The only tryptophan in this target gives the binding site its landmark: a broad, flat, greasy side chain on a surface otherwise rich in charge. The target is a carbohydrate-binding protein from an unclassified *Streptomyces*, and the binder is an antibody Fv, made of a heavy variable domain (VH) and a light variable domain (VL).

Target sequence: MTRAENFDDYGAISLVDESKASGTAVSATADGAWLKFTDARLITGASTVTARLAGAAGTLQVRPGSPTGRLLGTAHFDGTSSPYSYDTVTAPLTGAAKGVRNVCLVLSKGLRLSTFNLGPVSGG

Starting design: VH: QVQLQQSGAELMKPGASVKISCKATGYTYTDDYAEWVKQRPGHGLEWIGEIEPSEGETNYNEKFKGKATFTADTSSNTAYMQLSSLTSEDSAVYYCARRIFTRRIPGFYWGQGTSVTVSS VL: DIKMTQSPSSMYASLGERVTITCKASQDILNFLSWFQQKPGKSPKTLIYRATNLGDGVPSRFSGSGSGQDYSLTISSLEYEDMGIYYCLQFLESPYTFGSGTKLEIK

Residues are numbered sequentially along each chain. The tryptophan is Trp34, on a strand. Near it runs a loop from Gly65 to Leu71, which includes Pro67 and Thr68. Acidic residues (Asp8, Asp9, Asp31) and basic ones (Lys36, Arg63, Arg70, Lys98, Arg101) share the site, so both the shape and the charge of a binder side chain can matter.

Everything below is computed, not measured: the structures are predicted, and a model's score for the interface, rather than a laboratory assay, decides whether a design counts as better or worse. Each design was compared with the baseline, the best design so far, which at first was the starting design.

## Design 1: VL F32H

This mutation replaced VL Phe32, in CDR-L1, with histidine. The design ranked far worse, and the baseline was kept. In the baseline, Phe32 lay against the target's Gly32, Pro67, Thr68 and Val106. With His32, the model settled on no reliable placement, so the new contacts cannot be read. Histidine is still aromatic, but smaller and more polar, which probably suits this largely nonpolar patch less well.

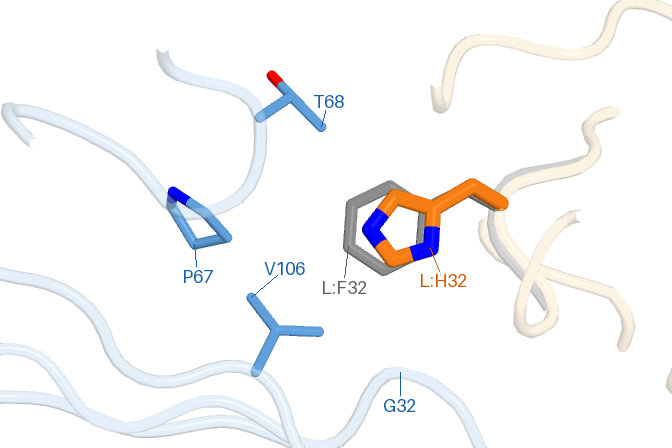
VL F32H laid onto the earlier design's pose, with the old side chain in gray, the new one in orange and the target's Gly32, Pro67, Thr68 and Val106 in blue. Throughout, dashed lines are the polar contacts of just the one model drawn; the text counts only contacts that most of the models share.

## Design 2: VH F101L

Here VH Phe101, in CDR-H3, became leucine. Predicted binding was greatly reduced, so the baseline did not change. Phe101 had packed against the target's Trp34, Pro67 and Thr68. Once again the model gave no trustworthy pose for the variant. Leucine is greasy too, but it has no aromatic ring, and that loss may be what the site could not absorb.

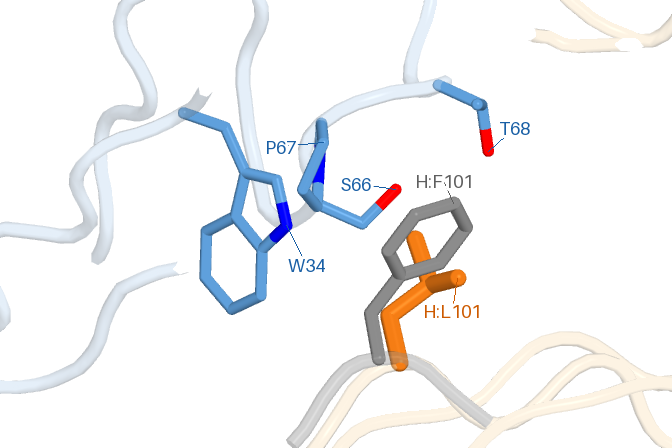
VH F101L beside the target's Trp34, Ser66, Pro67 and Thr68.

## Design 3: VH T102S + VL N53S

Two mutations arrived together, one in CDR-H3 and one in CDR-L2. The pair is predicted to bind better, and it became the new baseline. VH Thr102 made only slight contact with the target's Asp9 and Trp34, and Ser102 did the same. VL residue 53 had no lasting contact with the target before or after. The visible gain was next door, where the side chain of VH Arg103 picked up a hydrogen bond to the backbone of the target's Asp8. Because the mutations were never separated, neither can be credited with the improvement.

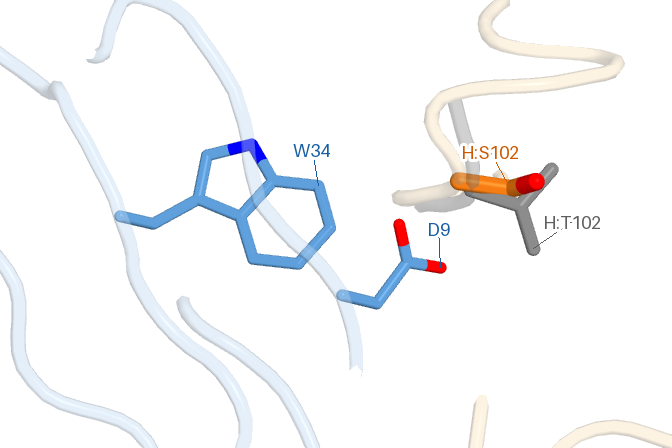
VH T102S near the target's Asp9 and Trp34.

## Design 4: VH R99K

VH Arg99, also in CDR-H3, was changed to lysine. This design ranked better and was carried forward as the baseline. Arg99 had packed against the target's Thr68 and hydrogen-bonded to it; Lys99 kept both interactions. The positive charge was kept as well, so the swap was conservative, and the listed contacts do not show where the improvement came from.

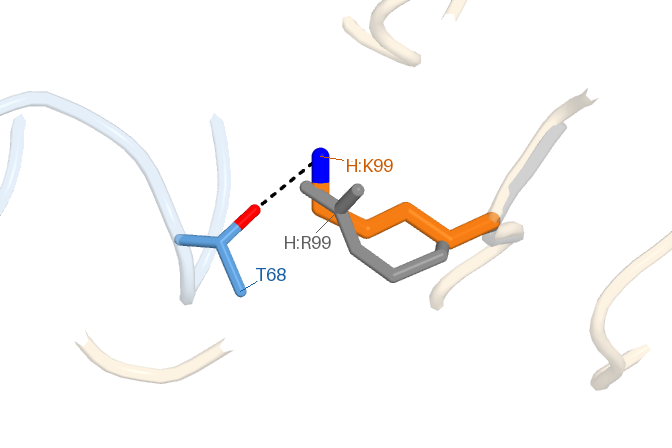
VH R99K at the target's Thr68.

## Design 5: VH Y33R

In CDR-H1, VH Tyr33 was exchanged for arginine. Predicted binding was essentially unchanged, and the baseline stayed in place. Tyr33 had rested on the target's Ser66 and Gly69. Arg33 lost that packing and put its positive charge close to another, the target's Arg101. Like charges repel, so a penalty might have been expected; the contacts do not explain why none appeared.

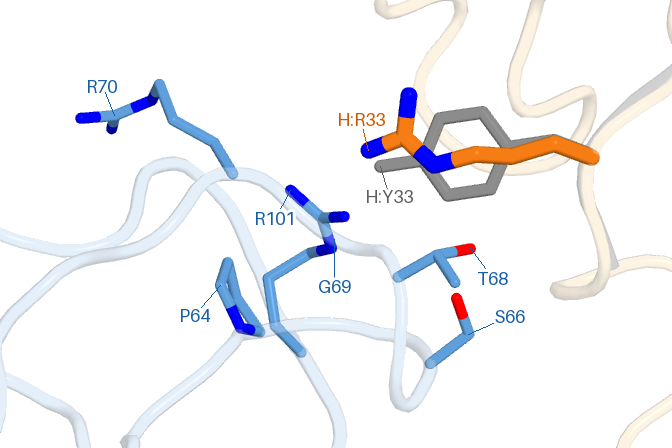
VH Y33R among the target's Pro64, Ser66, Thr68, Gly69, Arg70 and Arg101.

## Design 6: VL F32I

VL position 32 was revisited, this time with isoleucine. The result ranked far worse, and the baseline was retained. Phe32's packing on Gly32, Pro67, Thr68 and Val106 shrank to faint contact with Gly32, Thr68 and Val106, and Pro67 was left without a partner here. Isoleucine is nonpolar, so greasiness alone was evidently not enough. Taken with F32H, this suggests that the position needs a side chain both aromatic and nonpolar.

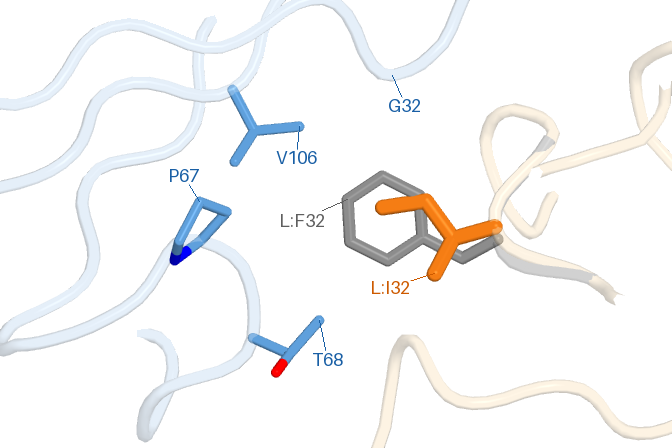
VL F32I facing the target's Gly32, Pro67, Thr68 and Val106.

## Design 7: VL L30E

The mutation turned VL Leu30, in CDR-L1, into glutamate. It is predicted to bind far worse, and the baseline was not replaced. Leu30 had packed on the target's Asp31, while its backbone hydrogen-bonded to the backbone of Gly32. The model found no dependable pose for Glu30. A likely reason for the drop is charge: a negative side chain was introduced where the target already has the negative Asp31.

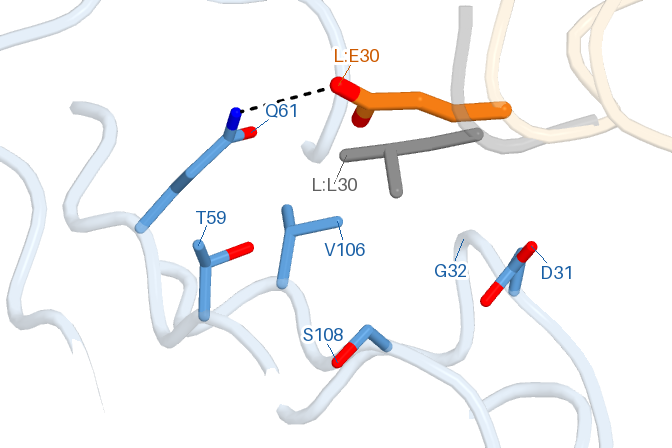
VL L30E with the target's Asp31, Gly32, Thr59, Gln61, Val106 and Ser108.

## Design 8: VH F101L

The leucine mutation at VH 101 came back, now in a baseline that carried VH T102S, VH R99K and VL N53S. The design again ranked far worse, and the baseline held. This time the contacts could be read: Leu101 still touched Pro67 but had lost Trp34 and Thr68. The backbone hydrogen bond from VH Arg103 to the target's Asp9 disappeared too. Leucine's smaller, non-aromatic side chain probably fills this spot less well than phenylalanine.

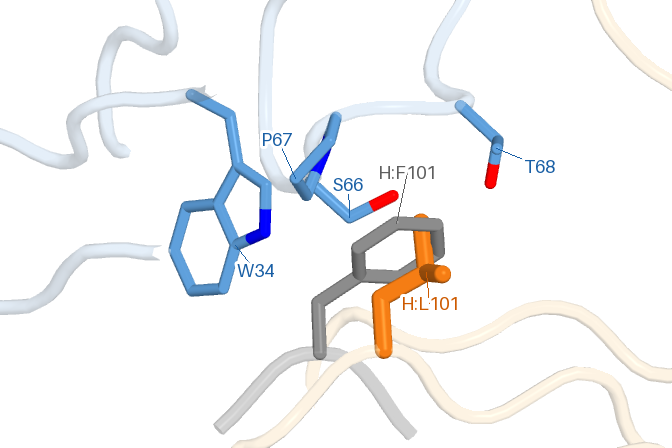
VH F101L in the later baseline, with the target's Trp34, Ser66, Pro67 and Thr68.

## Design 9: VL L92F

VL Leu92, in CDR-L3, was replaced by phenylalanine. Predicted binding stayed about level, so the baseline was kept. Leu92 had contributed through its backbone, which hydrogen-bonded to the target's Arg63. That bond was lost, and Phe92 made only glancing contact with Gln61 and Arg63. Meanwhile VL Leu30 gained packing on Gly32 and Ser108, which may have offset the loss.

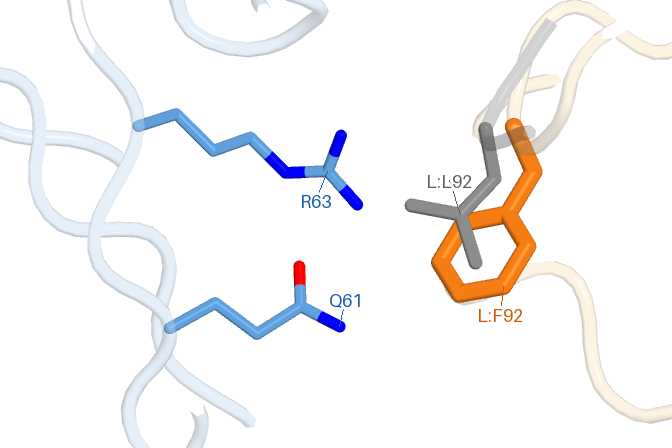
VL L92F near the target's Gln61 and Arg63.

## Design 10: VL L92G

At the same position, glycine removed the side chain altogether. This design ranked about the same as the baseline, which therefore stood. The backbone hydrogen bond to Arg63 was lost again, leaving slight contact with that residue. VL Leu30 gained packing on Ser108, but VL Phe32 lost its packing on Pro67 and Thr68. Given how badly changes to Phe32 itself had ranked, a level result is surprising, and the contacts do not account for it. What can be said is that neither a large ring nor a missing side chain at VL 92 shifted the prediction much.

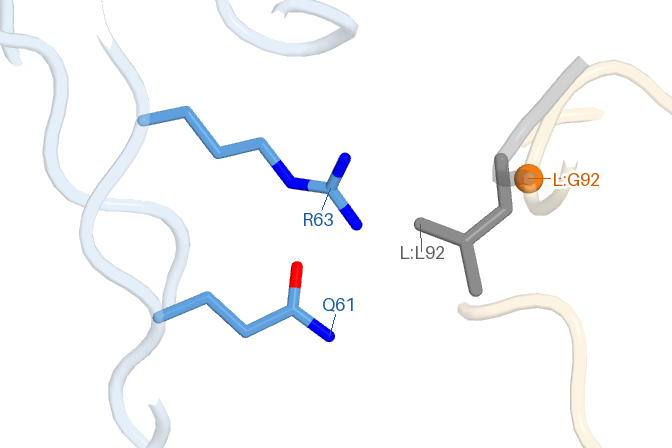
VL L92G near the target's Gln61 and Arg63.

## Design 11: VH F101Y

VH Phe101 now became tyrosine, the closest aromatic relative of phenylalanine. Predicted binding was again greatly reduced, and the baseline remained. Tyr101 kept the packing on Trp34, Pro67 and Thr68, so the loss did not come from missing partners. The backbone hydrogen bond from VH Arg103 to Asp9 did vanish, as it had with Leu101. Tyrosine adds a polar hydroxyl to the ring, and this greasy pocket may not accommodate it.

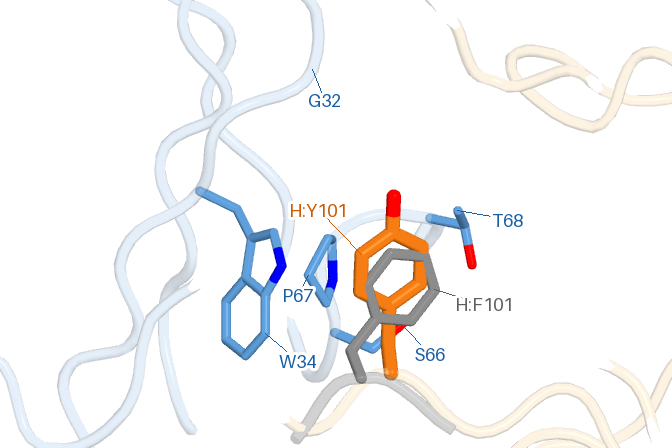
VH F101Y against the target's Gly32, Trp34, Ser66, Pro67 and Thr68.

## Design 12: VH F101D

Aspartate, small and negatively charged, took the same position. The design is predicted to bind far worse, and the baseline went unchanged. Asp101 still packed on Pro67 and Thr68 and even gained a hydrogen bond to Thr68, but contact with Trp34 was gone, along with the backbone hydrogen bond from VH Arg103 to Asp9. One new polar interaction probably could not repay the loss of an aromatic side chain beside tryptophan.

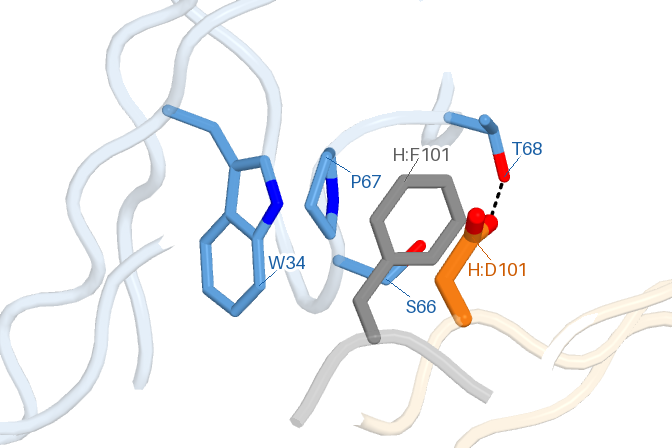
VH F101D beside the target's Trp34, Ser66, Pro67 and Thr68.

## Design 13: VL E93Y

VL Glu93, in CDR-L3, was mutated to tyrosine. The variant ranked better and became the baseline. In the starting design Glu93 had formed a salt bridge with the target's Arg63, but in the baseline of this round it held no lasting contact. Tyr93 hydrogen-bonded to Gln61, and VL Leu30 gained packing on Ser108. A larger, neutral side chain that can still hydrogen-bond plausibly made better use of this edge of the site.

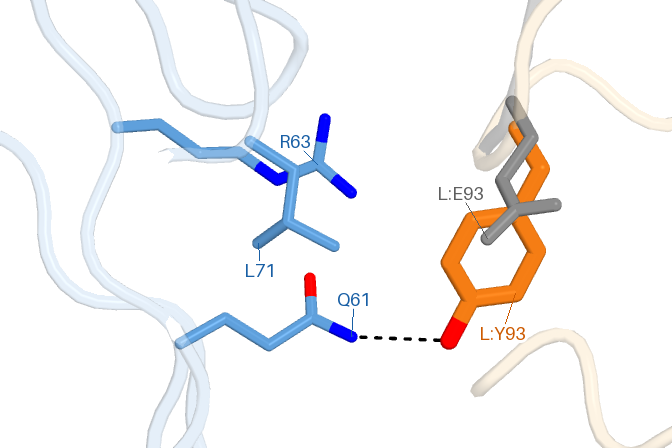
VL E93Y near the target's Gln61, Arg63 and Leu71.

## Design 14: VH E57Y

In CDR-H2, VH Glu57 gave way to tyrosine. Predicted binding was unchanged, and the baseline was not updated. Glu57 had formed salt bridges with the target's Arg70 and Arg101. Tyr57 gave those up and hydrogen-bonded instead to the backbone of Lys98. The new bond may roughly have compensated for the lost charge pairing.

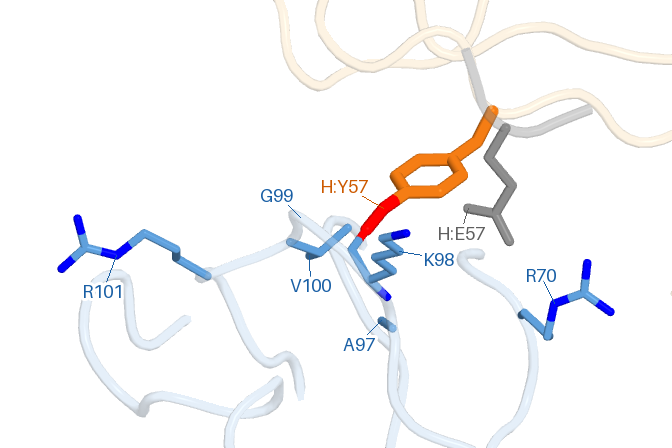
VH E57Y among the target's Arg70, Ala97, Lys98, Gly99, Val100 and Arg101.

## Design 15: VH N59F

VH Asn59, also in CDR-H2, was switched to phenylalanine. The design ranked level with the baseline, which was kept. Asn59 had no lasting contact with the target, whereas Phe59 packed on Arg70. An added contact does not guarantee a better prediction, and this one apparently brought little.

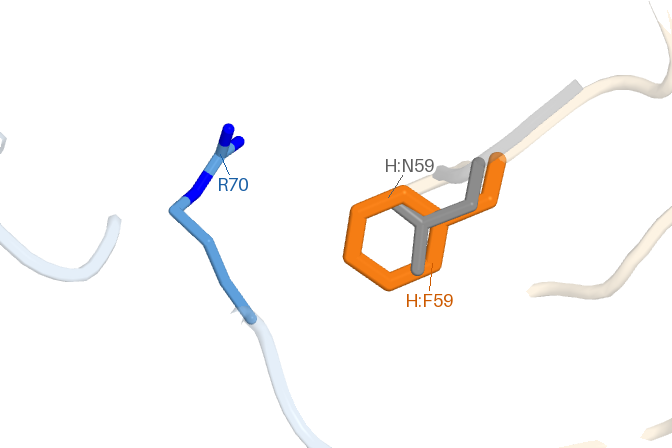
VH N59F against the target's Arg70.

## The best design and its lessons

The overall best was design 13, which carried VH R99K, VH T102S, VL N53S and VL E93Y. It is predicted to bind far better than the starting design.

Final design: VH: QVQLQQSGAELMKPGASVKISCKATGYTYTDDYAEWVKQRPGHGLEWIGEIEPSEGETNYNEKFKGKATFTADTSSNTAYMQLSSLTSEDSAVYYCARKIFSRRIPGFYWGQGTSVTVSS VL: DIKMTQSPSSMYASLGERVTITCKASQDILNFLSWFQQKPGKSPKTLIYRATSLGDGVPSRFSGSGSGQDYSLTISSLEYEDMGIYYCLQFLYSPYTFGSGTKLEIK

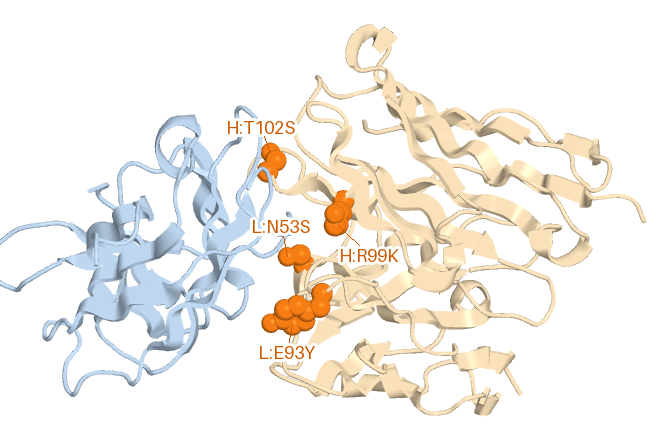
The whole final complex, with the target in pale blue, the binder in pale orange and the side chains that differ from the start as orange spheres.

The predictions favor a greasy aromatic core. VH 101 should be phenylalanine, facing Trp34, Pro67 and Thr68: leucine, tyrosine and aspartate all ranked far worse. VL 32 should also be phenylalanine, since histidine and isoleucine both failed to replace it. At VL 30, a nonpolar leucine is favored and glutamate is best avoided near Asp31, though only that one replacement was tested.

Around this core, polar and charged side chains have more varied roles. Lysine was preferred to arginine at VH 99, next to Thr68, and tyrosine to glutamate at VL 93, near Gln61. VH Arg103 suits the acidic Asp8 and Asp9, while VH Asp31 and Glu55 face the basic Lys36 and Arg101; these pairings make chemical sense but were never tested by mutation. The gain from VH T102S and VL N53S belongs to the pair.

VH 33, 57 and 59 and VL 92 tolerated the changes tried, so they look like freer places to vary. The predictions advise against trading away either central phenylalanine, even for a similar residue, and against judging a mutation by its contact list alone.